Engineer: The target is a DUF1311 domain-containing protein from Sphingomonadaceae: MKTFMLAAATIALTVPTMLGAQEWIPAQERRLSAGYNDCVKAADGVMPDTIQCTQAEHGKQDARLNQAYRMVMTRLSAARRGVLRNSQRDWIRERDGTCQRRWDEAGGGQASDLEQSSCLLRQTIARTMWLERYR

The starting nanobody, numbered sequentially along its chain, is: QVKLQESGGGLVQPGESLTLSCAVSVRDFSDLGLGWYRQAPGKQREMVASISRKGKAYYLDSVKGRFTVSRDNTKNTVKLQMNSLKPEDTAIYYCNALDVAYPYPVDYWGQGTQVTVSS

A model of the two together, with the target as the first chain:
């Protein structure tokens, strides 16, 4: 089960390179905070400052993820809470593993820190949206 | 799409100088932050120099006073002047561009150019 989800995610990442576009969709982009946008603007294209902006935003979005998860859990039966709990643990491992591979593939150091933090940020937003629609 | 092409690498003696150049194919070069990174064998890639959209430069401590980054917004180039080269500066040097015009930053990399300072 878990292995198939990782393979699907990595396959999707390799296909869009012909378009040059990022994997963000507009609904996810709209979830980025105004504070994040102001931080990136002030960074003025300086990589270390941009990484700090992205990491700070991921912290905010991680808190929103945890809030969405807790809200769903209050509405579920005991059996369905067990299912979601396991799904969330598996998803966290898959997110962290995928984004670590982005870090490794980018060569390490500050260049890799942006790739990893952007990966964490996007996936955390996407999961939060999924949880908000969980029935 | 943004494309980056480095040039100017080579083999030099300690104390000599090299100038790296990076040609950037993009519509809005002035919207990019730019930088130079290096990766020595068995090491992680590290920032050597960064230059903001407005032209403010930042340097790794070990290269301050020896290296100078500059940008030319009319030729769409970023350069790294490397003076007083040491064997420890031996690495593949990569050009980097950071586009902050999107709602989220997008980075681009060149393929790298080898700099070798003989020991």
């Amino acid at each position: 089960m878990k292995t198939f989800m990782l393979a699907a995610a990595t396959i999707a990442l390799t296909v869009p390179t012909m378009l040059g576009a990022q994997e963000w969709i507009p609904a996810q982009e709209r979830r980025l905070s105004a504070g994040y946008n102001d931080c990136v603007k002030a960074a003025d294209g300086v990589m270390p400052d941009t990484i700090q902006c992205t990491q700070a935003e991921h912290g905010k979005q991680d808190a929103r993820l945890n809030q969405a998860y807790r809200m769903v859990m209050t509405r579920l039966s005991a059996a369905r809470r067990g299912v979601l709990r396991n799904s969330q643990r598996d998803w966290i491992r898959e997110r962290d593993g995928t984004c670590q591979r982005r870090w490794d593939e980018a060569g390490g150091g500050q260049a890799s820190d942006l790739e990893q933090s952007s990966c964490l940020l996007r996936q955390t937003i996407a999961r939060t949206m999924w949880l908000e629609r969980y029935r | 799409q943004v494309k980056l092409q480095e040039s100017g690498g080579g083999l030099v003696q300690p104390g000599e100088s090299l100038t790296l150049s990076c040609a950037v194919s993009v519509r809005d070069f002035s919207d990019l932050g730019l930088g130079w990174y290096r990766q020595a064998p068995g090491k992680q890639r590290e920032m050597v120099a960064s230059i903001s959209r407005k032209g403010k430069a930042y340097y790794l401590d070990s290269v301050k006073g020896r290296f100078t980054v500059s940008r030319d917004n009319t030729k769409n180039t970023v350069k790294l002047q490397m003076n007083s080269l040491k064997p420890e500066d031996t690495a593949i040097y990569y050009c980097n561009a950071l586009d902050v015009a999107y709602p989220y930053p997008v980075d681009y990399w060149g393929q790298g150019t080898q700099v070798t300072v003989s020991s």

Analyst: All structures and binding outcomes here come from computational prediction, with nothing measured in an assay.

Engineer: The first round pairs G33S with Y104V. The binder's Gly33 in CDR1 grazes target Gly45, and Tyr104 in CDR3 rests against target Trp24 and Glu29. What happens?

Analyst: Predicted affinity decreases sharply, and no reliable pose emerges. Valine may be too short to replace the ring, or serine may crowd a close approach. The starting design remains the reference.

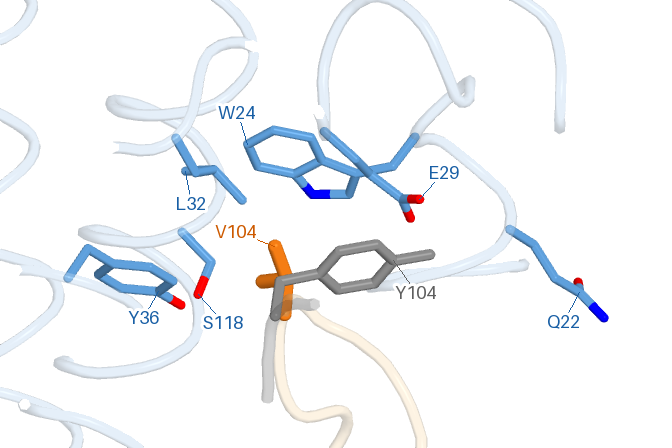
Y104V near target Trp24 and Glu29, with the old side chain gray, the new one orange and target residues blue. In every panel, a dashed line is a polar contact in that particular model; some don't hold up in repeat predictions, and the text doesn't count them.

Engineer: What about P103I and P105L in CDR3? Pro103 lies against target Glu29, and Pro105 against target Val40 and Thr50.

Analyst: The pair is predicted to be very harmful, leaving the binder's placement uncertain. Prolines restrict the backbone, so losing both may loosen the loop.

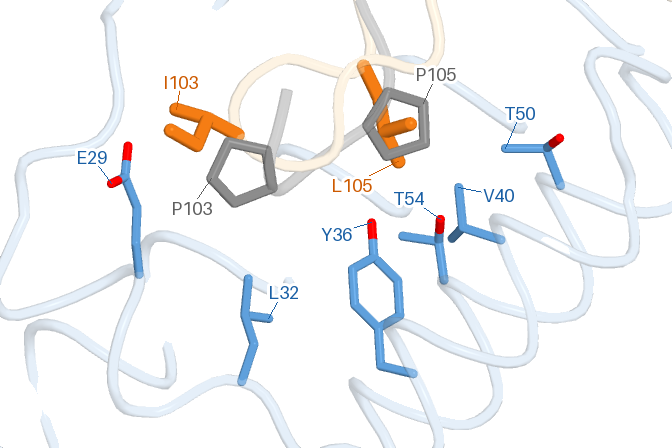
P103I and P105L near target Glu29, Val40 and Thr50.

Engineer: Next are G33N and S52F. Gly33 skims target Gly45, while Ser52 in CDR2 touches and hydrogen-bonds to target Asp44.

Analyst: Predicted binding is greatly reduced, again without a trustworthy pose. Phenylalanine cannot make serine's hydrogen bond, and both edits add bulk where room may be scarce.

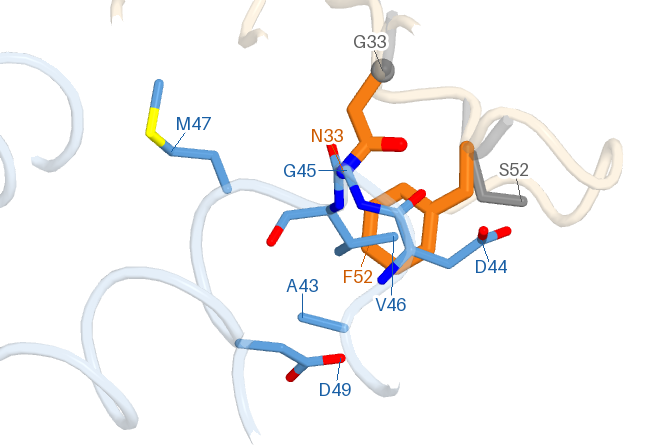
S52F and G33N, laid onto the earlier design's pose, beside target Asp44 and Gly45.

Engineer: How about K54R, N96Q and Y104F? In CDR2, Lys54 touches target Asp44 and hydrogen-bonds to it through the backbone. In CDR3, Asn96 just reaches target Met47, and Tyr104 meets target Trp24 and Glu29.

Analyst: Predicted affinity increases, and this becomes the reference. Arg54 adds a salt bridge to Asp44, and Gln96 settles against Met47. Phe104 moves onto target Leu32, Leu121 and Arg122, a largely hydrophobic patch that plausibly suits a ring without a hydroxyl. The backbone of binder Pro103 gains a hydrogen bond to target Tyr36, while the framework loses its bonds to target Gly107. No single edit can take the credit.

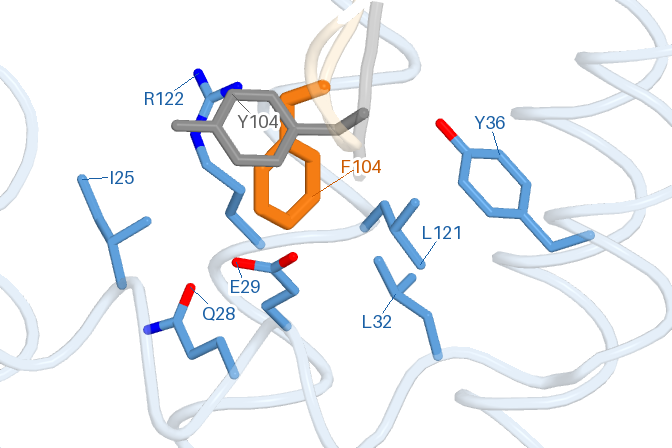
Y104F among target Leu32, Leu121 and Arg122.

Engineer: From there, consider V100I and P105M. In CDR3, Val100 contacts target Val40, and Pro105 contacts target Thr50.

Analyst: These are expected to hurt badly. Ile100 also reaches target Asp44 and Gly45, and Met105 still meets Thr50. However, binder Pro103 loses its bond to target Tyr36, and Phe104 leaves target Leu121 and Arg122. Replacing the proline may again disturb the loop's shape.

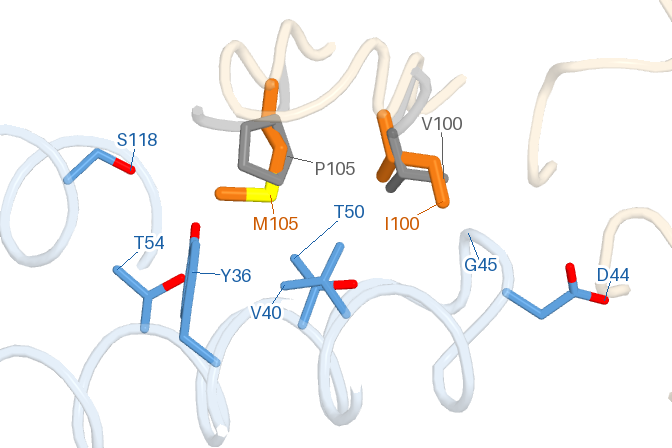
P105M and V100I near target Val40, Asp44, Gly45 and Thr50.

Engineer: And Q96M with D107W? Gln96 leans on target Met47, and Asp107, also in CDR3, on target Met47 and Leu114.

Analyst: Predicted affinity is lower. Met96 keeps its contact, while Trp107 trades Met47 for target Glu115 and Ser118, stays on Leu114 and hydrogen-bonds to Glu115. These contacts look reasonable and do not explain the decline.

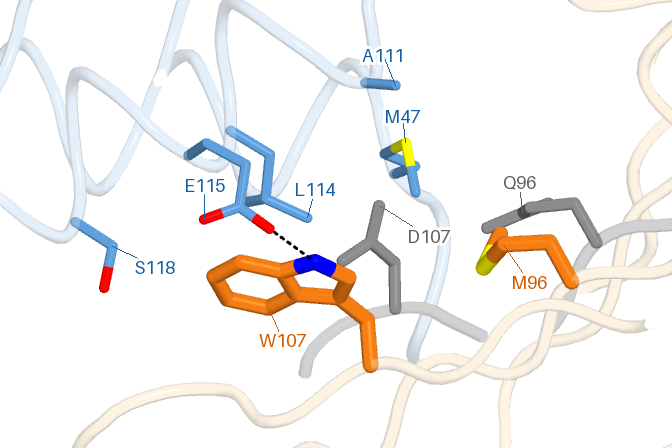
D107W and Q96M near target Met47, Leu114 and Glu115.

Engineer: Take R53N with D107Q. Arg53 in CDR2 holds target Asp44 through backbone hydrogen bonds and a salt bridge. Asp107 sits against target Met47 and Leu114.

Analyst: The combination is predicted to be harmful. Asn53 still hydrogen-bonds to Asp44 but cannot form the salt bridge. Gln107 touches target Ala111, Leu114 and Glu115, with hydrogen bonds to Glu115 and the Ala111 backbone. Losing the charge pair may outweigh those gains.

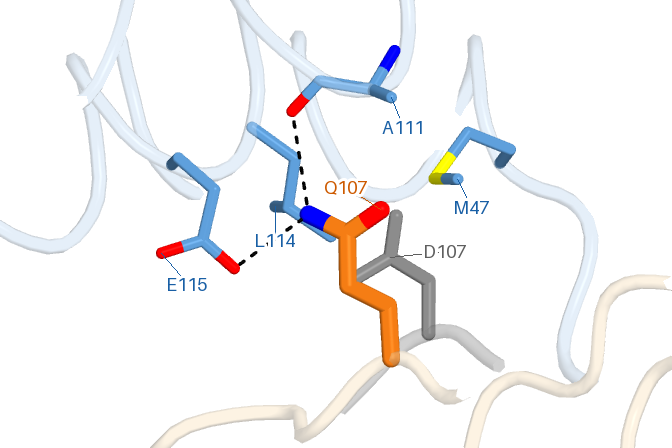
D107Q beside target Ala111, Leu114 and Glu115.

Engineer: What do Q96W and P103K do? Gln96 touches target Met47. Pro103 touches target Glu29, and its backbone bonds to target Tyr36.

Analyst: Predicted affinity decreases steeply. Trp96 stays on Met47, and Lys103 keeps the proline's contacts while adding target Leu32 and Asn37. Elsewhere, binder Tyr37 leaves target Gln110, binder Met47 leaves target Pro48, and Arg53 loses a backbone bond to target Asp44. The bulky tryptophan or a looser loop could be unsettling the fit.

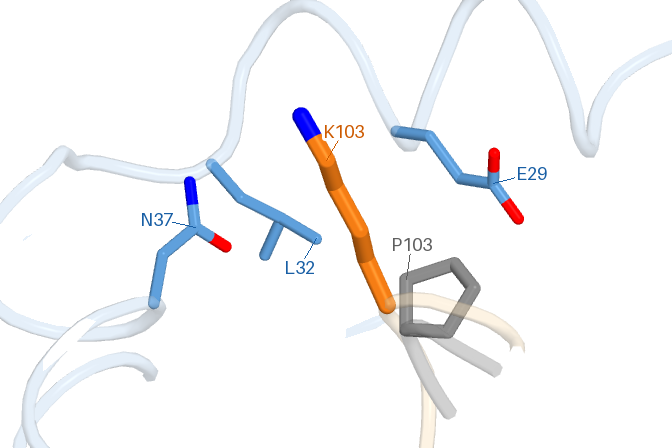
P103K near target Glu29, Leu32 and Asn37.

Engineer: Now A101E with D107Q. Ala101 in CDR3 has no lasting contact with the target, and Asp107 lies on target Met47 and Leu114.

Analyst: Predicted binding is improved, making this the new reference. Glu101 finds no steady partner either. Gln107 rests on target Ala111 and Leu114 and hydrogen-bonds to Glu115 and the Ala111 backbone. A neutral amide likely suits the acidic Glu115 better than aspartate does, though Glu101 could contribute indirectly. This also points toward R53N as the earlier pairing's problem.

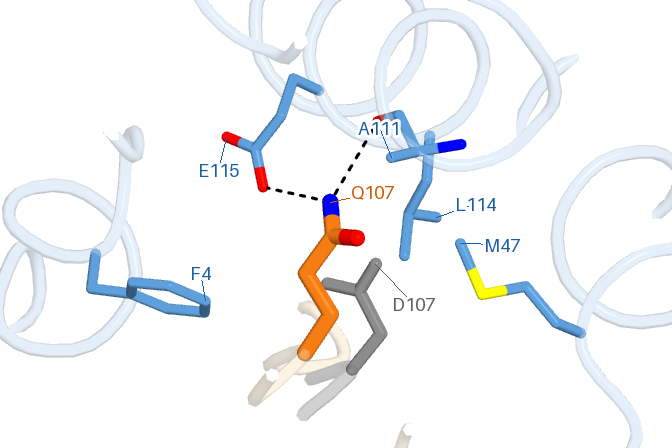
D107Q with target Met47, Ala111, Leu114 and Glu115.

Engineer: What of G33L and Q96W? Gly33 only brushes target Gly45, and Gln96 rests on target Met47.

Analyst: Predicted affinity is much lower, and the pose shifts. Leu33 presses on target Asp44 and Trp96 on Met47. The framework regains a bond to target Gly107 but gives up target Gln110 and Pro48. Both designs with Trp96 lose those same contacts, suggesting that the large ring displaces the framework, although Leu33 may do so too.

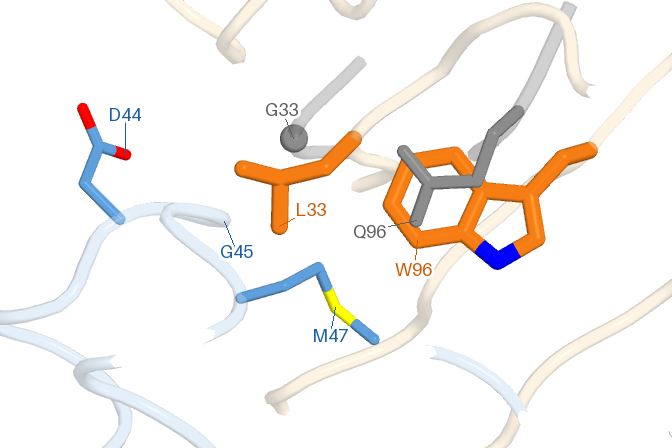
G33L and Q96W near target Asp44, Gly45 and Met47.

Engineer: Suppose the edits are G33Q and S52V. Gly33 is at the edge of target Gly45, and Ser52 hydrogen-bonds to target Asp44.

Analyst: They are expected to hurt considerably. Gln33 contacts Gly45, but Val52 has no hydroxyl and only skims target Asp44, Gly45 and Val46. The binder shifts, again losing target Gln110 and Pro48. Every replacement of Gly33 has fared poorly, which suggests a tight space, though each came with another edit.

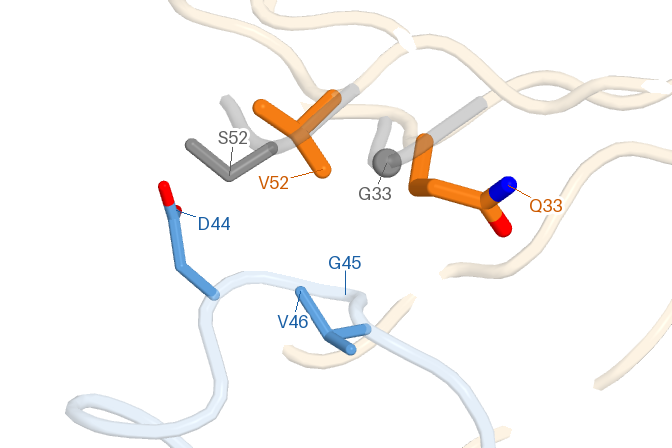
S52V and G33Q beside target Asp44, Gly45 and Val46.

Engineer: How do R53Y and F104Y fare? Arg53 has its salt bridge and backbone bonds to target Asp44, and Phe104 nestles against target Leu32, Leu121 and Arg122.

Analyst: Predicted binding is strongly reduced, and the pose changes. Tyr53 touches target Asp44 and Gly45 without those polar bonds. Tyr104 returns to target Trp24 and Glu29, as in the starting design, so its hydroxyl seems poorly suited to the leucine patch. Either change could account for the drop.

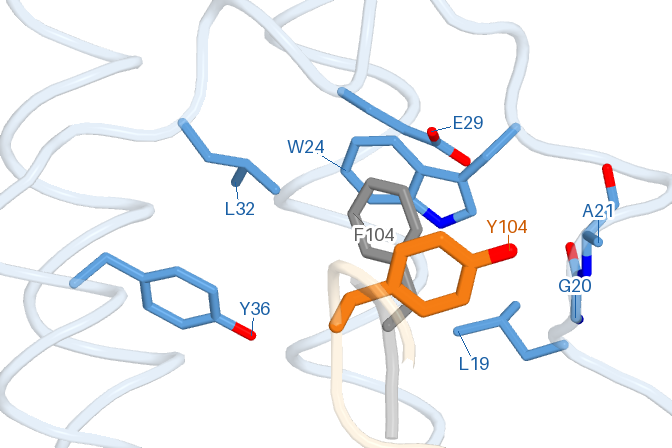
F104Y near target Trp24, Glu29 and Leu32.

Engineer: This round combines S50T, R54Y and V100S. Ser50 in CDR2 grazes target Val46, Arg54 has a salt bridge and a backbone bond to target Asp44, and Val100 covers target Val40 and Gly45.

Analyst: Together they are predicted to be very harmful. Thr50 still only grazes Val46. Tyr54 touches Asp44 but loses both polar links, and Ser100 scarcely reaches target Val40, Gly45 and Thr50. Giving up a charge pair and hydrophobic packing at once probably explains it.

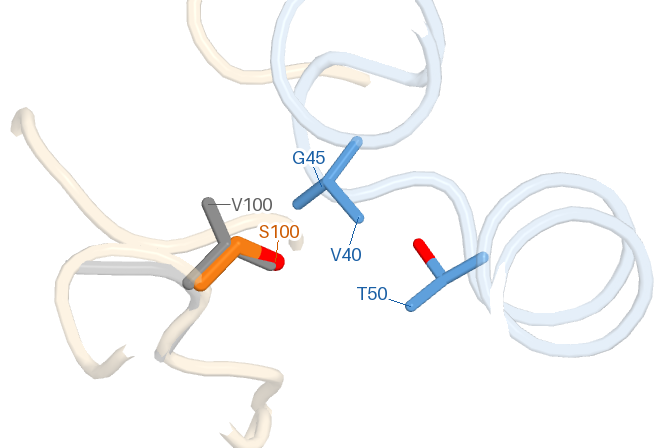
V100S near target Val40, Gly45 and Thr50.

Engineer: And R54W with V106I? Arg54 pairs with target Asp44, while Val106 in CDR3 makes only slight contact with target Ala7.

Analyst: Predicted affinity decreases. Trp54 keeps the packing and backbone bond to Asp44 but not the salt bridge, and Ile106 has no steady contact. As with tyrosine at 54, a ring appears to be a poor substitute for the positive charge.

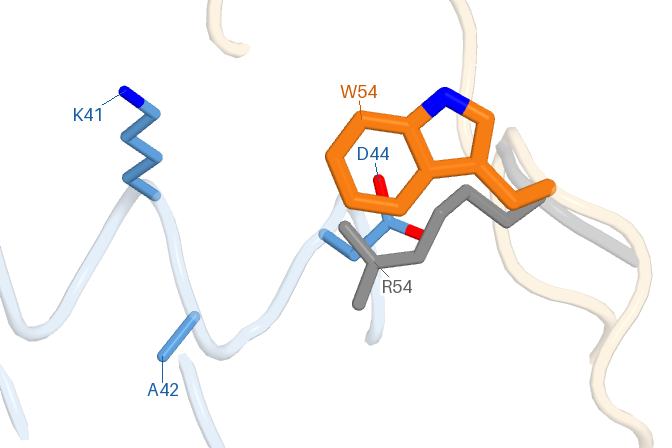
R54W near target Lys41, Ala42 and Asp44.

Engineer: Consider Y58F and L98Y. Tyr58 in CDR2 lies on target Val46, and Leu98 in CDR3 fits against target Gly45, Met47 and Thr50.

Analyst: Predicted affinity is far lower, with no dependable pose. Tyrosine may be too large for the leucine's space, though the loss of the Tyr58 hydroxyl could also matter.

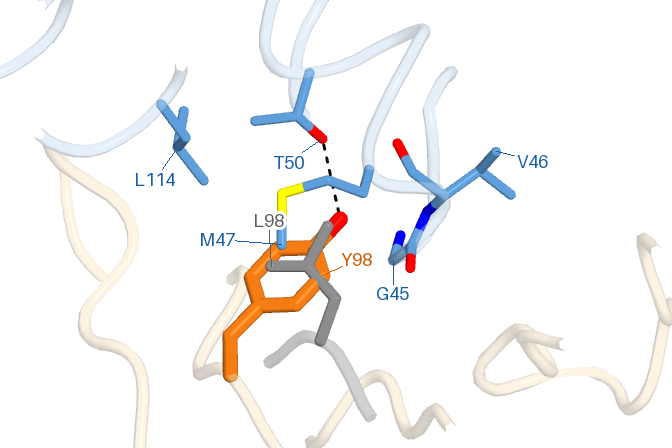
L98Y among target Gly45, Met47 and Thr50.

Engineer: What about D31L and Y102R? Neither Asp31 in CDR1 nor Tyr102 in CDR3 touches the target consistently.

Analyst: The pair is predicted to be helpful and becomes the reference. Leu31 still has no steady partner, but Arg102 forms a salt bridge with target Glu29. Next to it, binder Pro103 gains contact with target Leu32, and Phe104 with Glu29. The new charge pair is the likelier cause, although the edits are not tested apart.

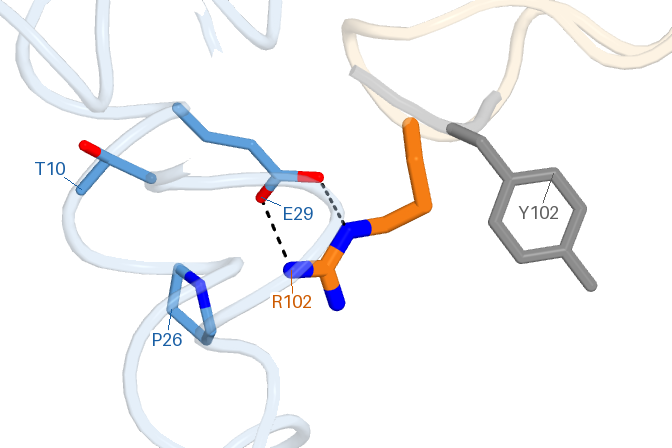
Y102R near target Pro26 and Glu29.

Engineer: Then S52T and Q96D. Ser52 hydrogen-bonds to target Asp44, and Gln96 sits against target Met47.

Analyst: Predicted binding is greatly reduced, and no convincing pose is found, so the reference stands. Threonine keeps a hydroxyl, but its extra methyl may crowd the site. Aspartate would put a charge beside the hydrophobic Met47. Either could be responsible.

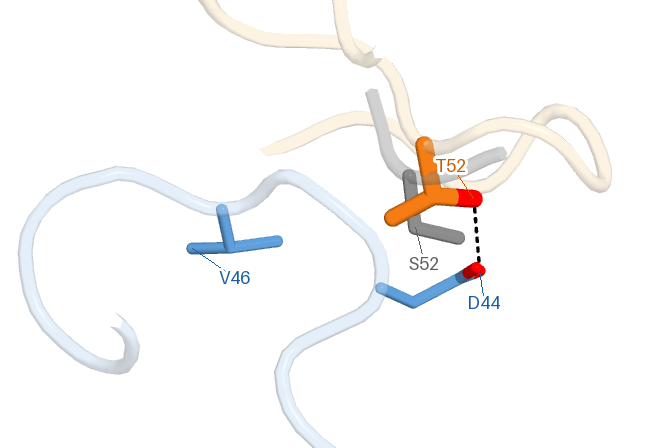
S52T beside target Asp44 and Val46.

Engineer: Which design is best overall?

Analyst: The current reference, carrying D31L, K54R, N96Q, A101E, Y102R, Y104F and D107Q. Its predicted affinity is much higher than the starting design's, and its interface is modelled with confidence.

Its sequence is: QVKLQESGGGLVQPGESLTLSCAVSVRDFSLLGLGWYRQAPGKQREMVASISRRGKAYYLDSVKGRFTVSRDNTKNTVKLQMNSLKPEDTAIYYCQALDVERPFPVQYWGQGTQVTVSS

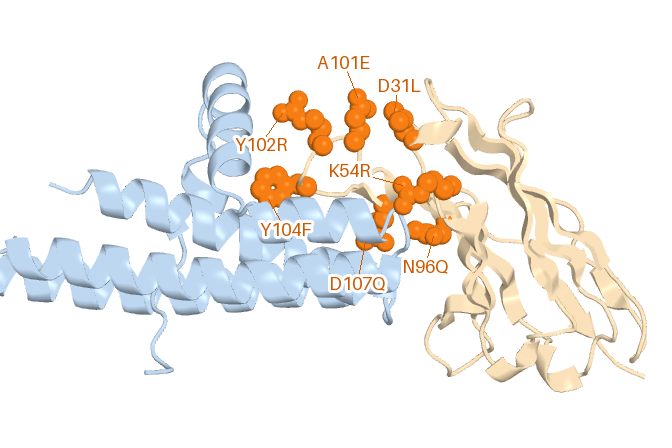
The whole final complex, with the target pale blue, the binder pale orange and side chains that differ from the start as orange spheres.

Engineer: So what does this target want from a binder?

Analyst: The predictions favor polar and positive partners for its acidic residues. Target Asp44 takes the binder's small Ser52 together with Arg53 and Arg54, target Glu29 takes Arg102, and target Glu115 takes the neutral Gln107.

They also favor closely fitted packing. The binder's Leu98 and Val100 cover target Val40, Gly45, Met47 and Thr50, with Gln96 also on Met47 and Tyr58 on target Val46. Phe104, flanked by Pro103 and Pro105, lies on target Leu32, Leu121 and Arg122. In the framework, Tyr37, Met47 and Trp109 meet target Gln110, Pro48 and Ala111 respectively.

Since the edits come in groups, these single-position preferences are inferences. With that caution, the predictions favor keeping the binder's Gly33, Ser52 and both CDR3 prolines, and avoiding neutral residues at 53 or 54, large rings at 96 or 98, aspartate at 96 and a hydroxyl at 100 or 104.